Binder mutations against a cytochrome c domain-containing protein

A tryptophan flanked by nonpolar and positively charged side chains marks this site on the target, a cytochrome c domain-containing protein from Sulfurimonas. All structures and outcomes here are computed, and none has been checked by experiment.

Target: MKKIVSLSLIVGALCTMFASESPEELATKKCGECHLMGAITKEKLDNMKAPPYWAIAKKARERYENEEDKISYIIDYALHPSEDKMLFPVDTKQKFGVMPSLEGKVTAEEIRKISTYILEKKF

Starting minibinder, 83 residues: GLLTIQDARDVLDEFKDEMDPPLADKIRMFINMIADMEDDPNQTPAQIQDELRQFMRVILELAIKNGLPMSRKSRELAAITFQ

This is the structural model for those sequences.
């Protein structure tokens, strides 16, 4: 009985990890090393290398009216970043620089899930 | 009481010389980004307060941990921040 329950818990946990990752968990896992995620602490600020998601979402909303255009922008920038694509003022561009490309590390579909989440989230 | 953008700027300016310059620069940029967001319909007043409180906590905890003298205004803001 205990061994069967333990095996079921292990299998269920693994399936949950593969199949049911929330957009927030996905954003934290794939992007959180550089972008500020969750509660703000001194350690996170010391290690932060990129603007927070709510600032990114705001800039996308200011630039594009259509939801798909906002999402397409974020996907394109994450996969094929360049300075001319950045939506922040010059001082912010100089401080953070161009994001390293995520091509081959994160899929467009994963970025779409993250983008949809941060654009719909009320901050 | 409520925290304002100017409260956060004032507290940062009071203690910026006592913190690592890159950290102070990052906090300043975040405060400016929050100020830029105040008119955003996707940003709630409650979330703005939460963000301001979190940055204020980082600064004021550093000041308290290091035993730095605090202005009367910063002591009042600490009471708000840590409630």
């Amino acid at each position: 009985m205990k061994k069967i329950v333990s095996l079921s818990l292990i299998v269920g946990a693994l399936c949950t990890m593969f199949a049911s990752e929330s957009p927030e968990e996905l954003a934290t896992k794939k992007c959180g090393e550089c972008h500020l995620m969750g509660a703000i602490t001194k350690e996170k600020l010391d290690n932060m290398k990129a603007p927070p998601y709510w600032a990114i979402a705001k800039k996308a909303r200011e630039r594009y009216e259509n939801e798909e255009d906002k999402i397409s922008y974020i996907i394109d920038y994450a996969l094929h970043p360049s300075e001319d694509k950045m939506l922040f003022p010059v001082d912010t561009k100089q401080k953070f620089g161009v994001m390293p490309s995520l091509e081959g590390k994160v899929t467009a579909e994963e970025i779409r899930k993250i983008s949809t989440y941060i654009l719909e989230k009320k901050f | 009481g409520l925290l304002t953008i100017q409260d956060a700027r004032d507290v940062l300016d009071e203690f910026k010389d006592e913190m690592d310059p890159p950290l102070a620069d990052k906090i300043r940029m975040f405060i400016n980004m929050i100020a830029d967001m105040e008119d955003d319909p996707n940003q709630t007043p409650a979330q703005i307060q939460d963000e301001l409180r979190q940055f204020m906590r980082v600064i004021l905890e550093l000041a308290i941990k290091n035993g730095l003298p605090m202005s009367r205004k910063s002591r009042e803001l600490a009471a708000i921040t840590f409630q």

The binder's second helix lays Phe30, Met33, Ile34 and Met37 against target Trp54. The following loop reaches target Arg61 and Phe123, and the third helix covers target Ile40 and Leu45. Each mutant alters the binder, and is made from and compared with the best design so far.

Q: Is the Lys26Gln mutant predicted to bind more strongly?

A: No, it appears comparable and is not kept. Lys26, on the second helix, hydrogen-bonds to the backbone of target Leu45, Asp46 and Met48. The mutant cannot be placed reliably, leaving the tie unexplained.

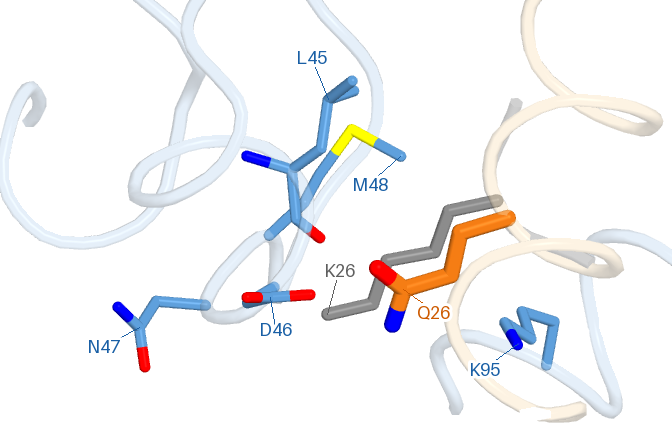
Lys26Gln near target Leu45, Asp46 and Met48, with the old side chain gray, the new one orange and target residues blue. Dashes in these pictures mark polar contacts in a single prediction; the text goes by what most predictions agree on, which may be fewer bonds.

Q: Can Asp25His with Asp40Glu out-bind the best design so far?

A: No, it is predicted to fall short. Binder Asp25 forms a salt bridge with target Lys95, and the loop's Asp40 with target Arg61. The new contacts are uncertain, and neither mutation can be blamed alone.

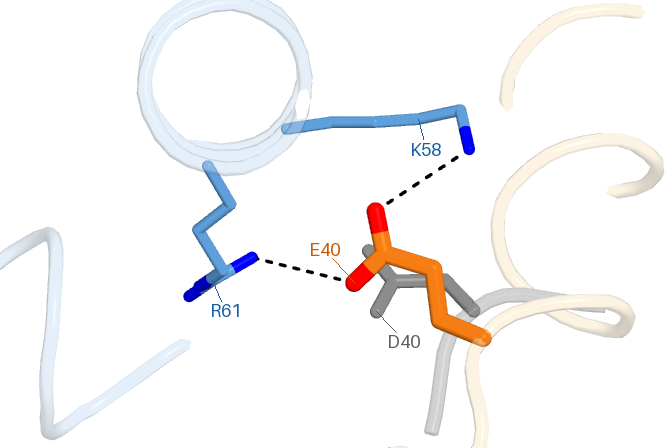
Asp40Glu beside target Lys58 and Arg61.

Q: Is Asp25Phe with Met37Trp tolerated without loss of affinity?

A: Yes, predicted affinity is about unchanged, and neither is kept. Phe25 trades the salt bridge for packing against target Lys95, which binder Met29 stops touching. Trp37 rests on target Trp54, as methionine does.

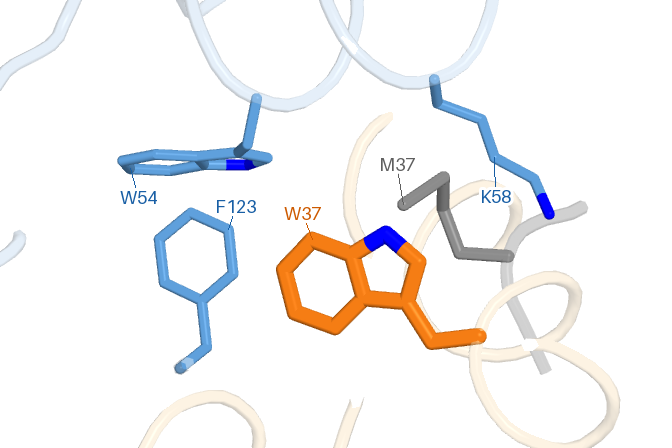
Met37Trp beside target Trp54, Lys58 and Phe123.

Q: Is Asp40Asn predicted to strengthen binding?

A: No, binding appears weaker, with no dependable bound structure. Asparagine keeps aspartate's size but lacks its charge, suggesting that the salt bridge to target Arg61 matters.

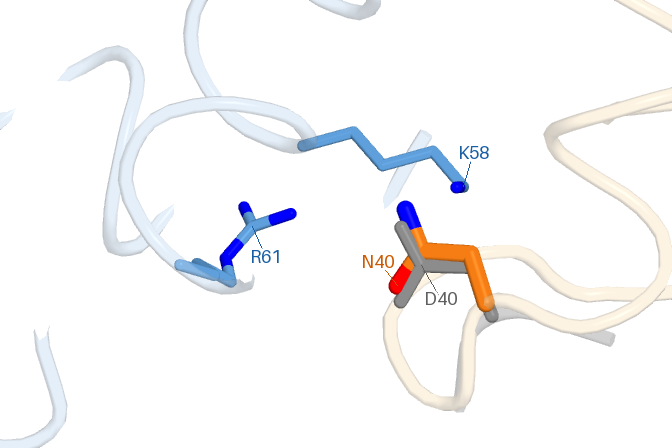
Asp40Asn, overlaid on the earlier design's pose, near target Lys58 and Arg61.

Q: Can Leu23Asn with Val58Trp beat the best design so far?

A: No, its predicted binding is weaker. Binder Leu23 and Val58, from neighboring helices, both touch target Lys42 and Leu45. Polarity at one or bulk at the other may spoil that fit, though the mutant's placement is uncertain.

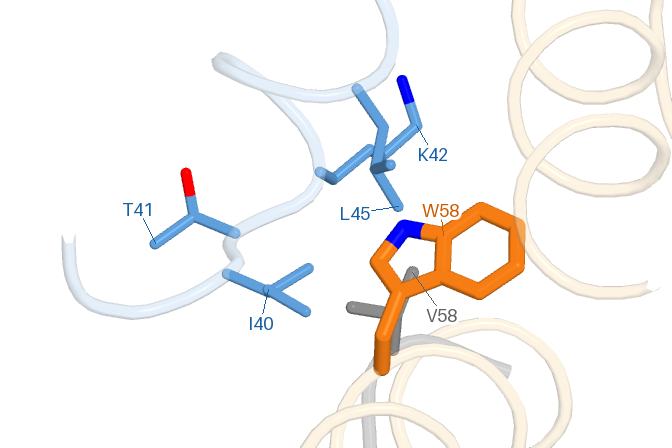
Val58Trp, overlaid on the earlier design's pose, near target Thr41, Lys42 and Leu45.

Q: Is Asp40Tyr tolerated without loss of affinity?

A: No, predicted affinity drops. The new contacts are unclear, but tyrosine, like asparagine, offers target Arg61 no negative charge, which probably explains both losses.

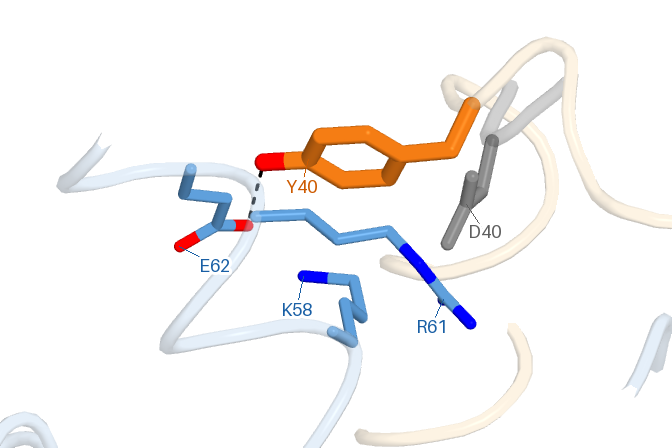
Asp40Tyr near target Lys58, Arg61 and Glu62.

Q: Is the Phe30Ile mutant predicted to bind more strongly?

A: Yes, it appears stronger and is carried forward. Phe30 contacts target Leu36, Leu45, Met48, Pro52 and Trp54. Isoleucine retains only Met48 and Trp54, while binder Phe55 gains target Leu36. A smaller nonpolar side chain may let the helices settle better.

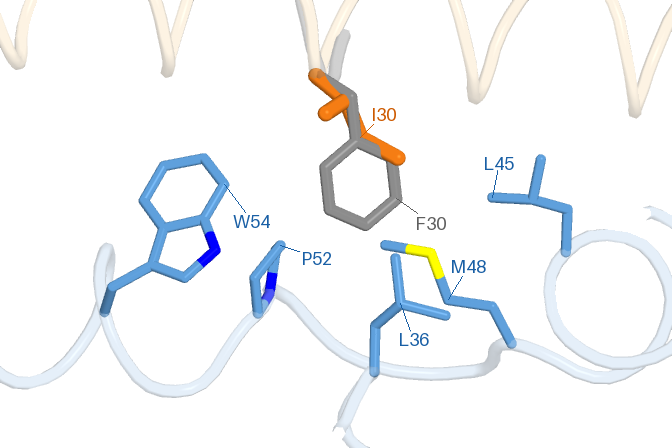
Phe30Ile among target Leu36, Leu45, Met48, Pro52 and Trp54.

Q: Can Asn42Phe with Leu62Phe out-bind the best design so far?

A: No, the prediction is a tie, and neither is kept. Phe42 preserves the loop's contact with target Arg61, while Phe62, on the third helix, only grazes target Lys42, where leucine packs. Binder Gln43 and Thr44 lose target Phe123 without evident net cost.

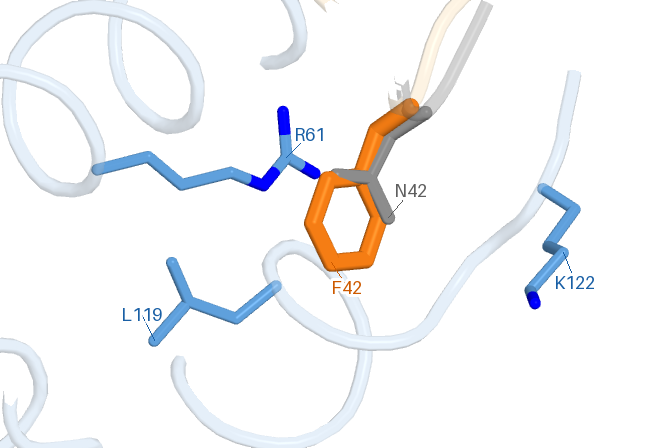
Asn42Phe near target Arg61, Leu119 and Lys122.

Q: Is Met29Tyr tolerated without loss of affinity?

A: Yes, computed affinity holds level, so methionine stays. This second-helix position keeps touching target Lys95 and exchanges target Thr92 for Phe96, apparently an even trade.

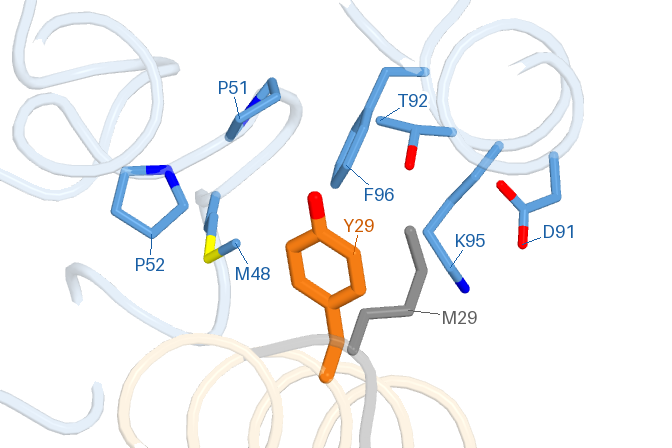
Met29Tyr near target Thr92, Lys95 and Phe96.

Q: Is Glu51Ala predicted to strengthen binding?

A: Yes, binding appears stronger, and the mutation joins Phe30Ile. Glu51, on the third helix, only brushes target Trp54, whereas alanine sits against target Phe123. Removing a long, charged side chain beside these rings may ease the fit, though several other contacts also shift.

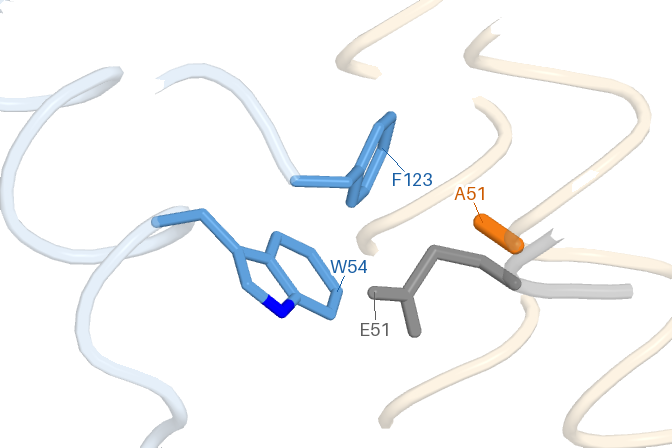
Glu51Ala beside target Trp54 and Phe123.

Q: Can Met29Glu with Ile30Lys beat the best design so far?

A: No, it is predicted to fall far short. Met29 touches target Thr92 and Lys95, and Ile30 meets target Met48, Pro52 and Trp54. Burying charge in that nonpolar patch is probably costly, but the mutant has no trustworthy placement and the two effects cannot be separated.

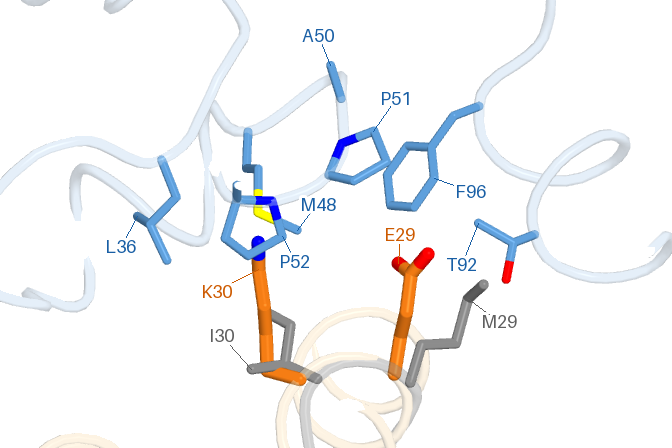
Ile30Lys and Met29Glu, overlaid on the earlier design's pose, near target Met48, Pro52 and Phe96.

Q: Is Met37Trp alone tolerated without loss of affinity?

A: No, modelled affinity falls. Both side chains touch target Trp54, Lys58 and Phe123, but binder Asp39 loses its salt bridge to target Lys58, and binder Asn42 loses target Lys122. The ring may disturb the loop in this design; its earlier tie comes in a different background, alongside Asp25Phe.

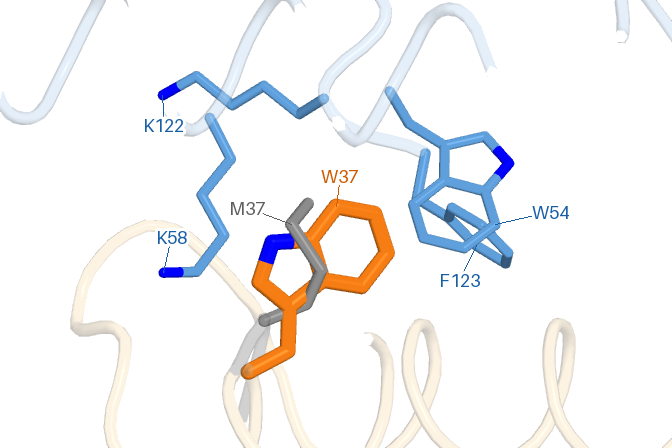
Met37Trp among target Trp54, Lys58, Lys122 and Phe123.

Q: Is the Asp50Lys mutant predicted to bind more strongly?

A: Yes, it appears far stronger and is carried forward. Asp50, on the third helix, has no lasting target contact, while lysine lies against target Phe123 and hydrogen-bonds to its backbone. That residue ends the modelled chain, so its terminal carboxylate may favor a positive neighbor over a negative one.

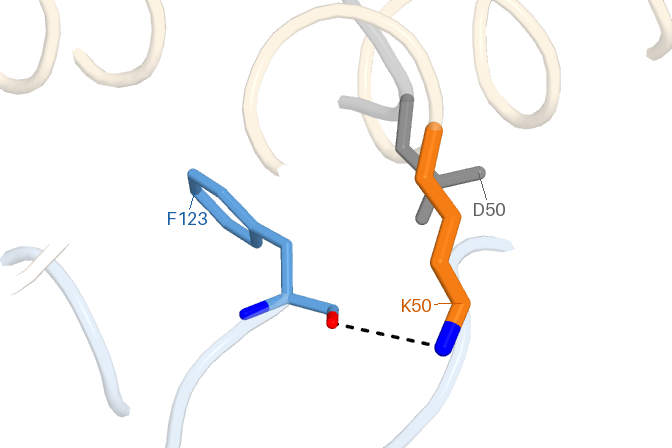
Asp50Lys beside target Phe123.

Q: Can Met33Trp with Phe55Ala out-bind the best design so far?

A: Yes, it is predicted to, and both are kept. Trp33 retains methionine's contacts with target Pro52 and Ala55 and its backbone hydrogen bond to target Trp54, adding packing against target Pro51, Trp54 and Phe96. Binder position 55 only skims target Ile40 either way. The broad ring plausibly fills this surface better, though the pair shares the credit.

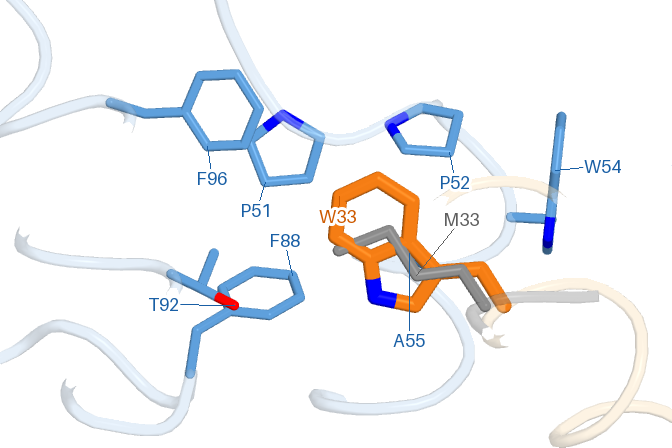
Met33Trp among target Pro51, Pro52, Trp54, Ala55 and Phe96.

Q: Is Asp25Glu tolerated without loss of affinity?

A: Yes, expected affinity is about the same, and aspartate stays. Either acid reaches target Lys95 for a salt bridge, so length seems unimportant here.

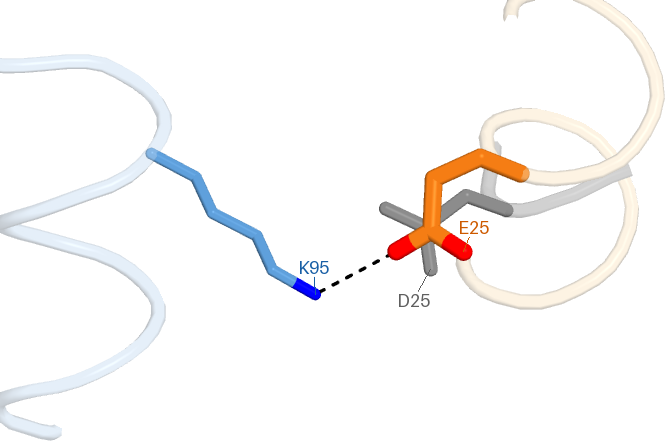
Asp25Glu beside target Lys95.

Q: Is Trp33Val predicted to strengthen binding?

A: No, binding appears far weaker. Of tryptophan's partners, valine reaches only target Ala55, and binder Asp25 and Met29 both lose target Lys95. This single mutation supports the idea that a large side chain here anchors the helix.

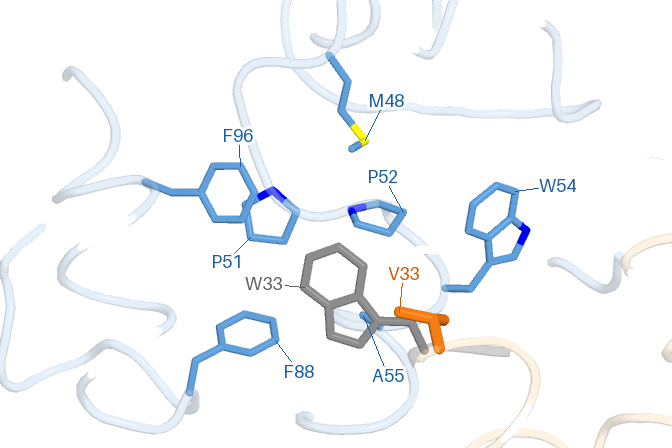
Trp33Val among target Pro52, Trp54, Ala55 and Phe96.

Q: Can Ala51Met beat the best design so far?

A: No, it is predicted to fall short. Methionine keeps target Phe123 and adds target Trp54, but binder Trp33 and Asn42 lose hydrogen bonds, and binder Met37 loses target Phe123. Since glutamate also trails alanine, this position probably suits a small residue.

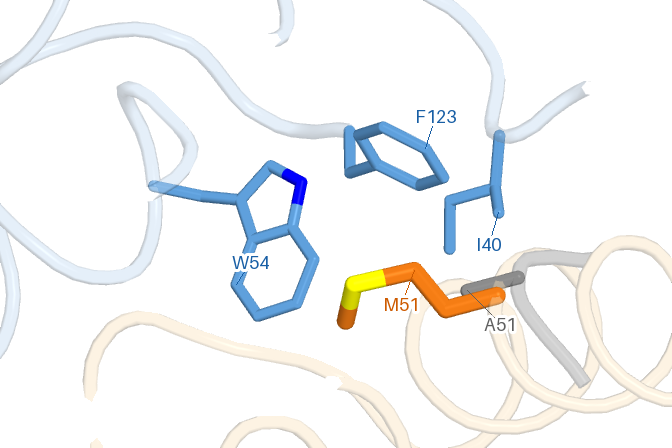
Ala51Met near target Ile40, Trp54 and Phe123.

Q: Is Asp40Glu alone tolerated without loss of affinity?

A: Yes, predicted affinity is comparable, and aspartate stays. Both acids pair with target Lys58 and Arg61, although binder Asn42 loses some contacts. Charge seems to matter more than length. The earlier loss alongside Asp25His may reflect the histidine or the different background.

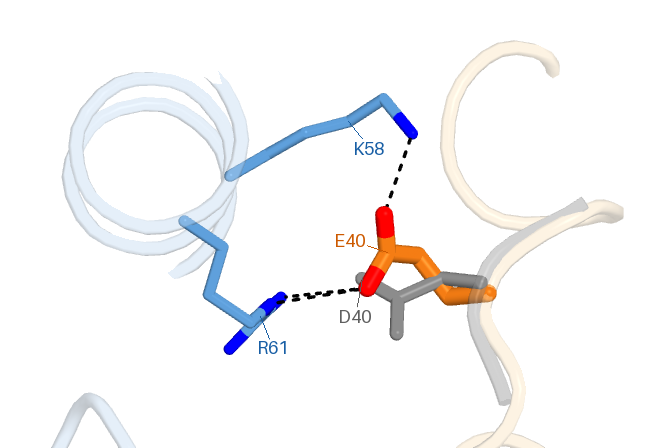
Asp40Glu near target Lys58 and Arg61.

Q: Is Ile30Tyr with Val58Gln predicted to bind more strongly?

A: No, it appears far weaker. Tyr30 gains target Leu36 but loses target Met48 and Pro52. Gln58 swaps packing against target Lys42 for a hydrogen bond to its backbone, while binder Lys26 loses its bond to target Leu45. Ring bulk or added polarity could be responsible.

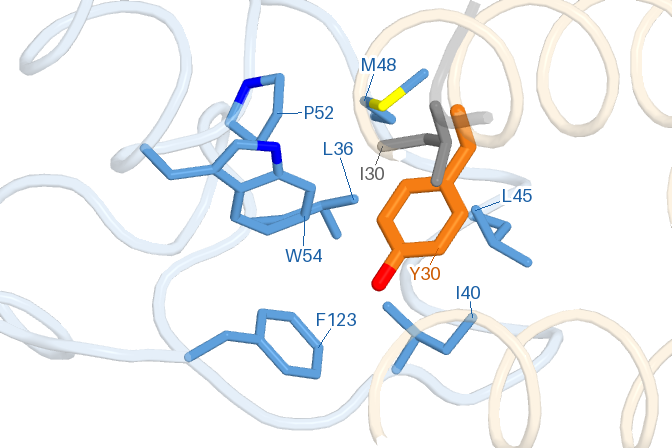
Ile30Tyr among target Leu36, Leu45, Met48, Pro52 and Trp54.

The best design overall carries Phe30Ile, Met33Trp, Asp50Lys, Glu51Ala and Phe55Ala. Its interface is modelled with confidence, and it is predicted to bind far better than the start.

Final sequence: GLLTIQDARDVLDEFKDEMDPPLADKIRMIINWIADMEDDPNQTPAQIQKALRQAMRVILELAIKNGLPMSRKSRELAAITFQ

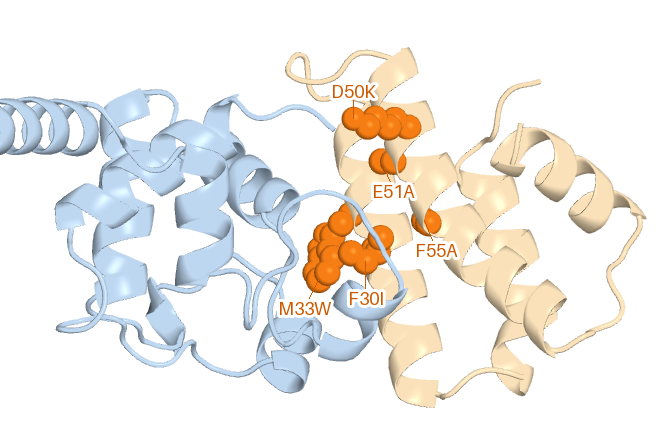
The final complex, with the target pale blue, the binder pale orange and side chains that differ from the start as orange spheres.

The predictions favor a nonpolar core around target Trp54, with each side chain sized to its place: a broad tryptophan at binder position 33, a compact isoleucine at 30, a flexible methionine at 37 and a small alanine at 51. Binder Leu23 and Val58 extend the packing toward target Lys42.

Around that core, they favor an acid at binder position 40, facing target Lys58 and Arg61, and lysine at 50, beside target Phe123. Binder positions 25, 26, 29, 42 and 62 each accept some change without clear gain.

They disfavor a neutral residue at binder position 40, a small one at 33, a long one at 51 and, in the later design, tryptophan at 37. A ring or a charge at 30 also looks unfavorable, though the evidence on charge comes only from a double mutant.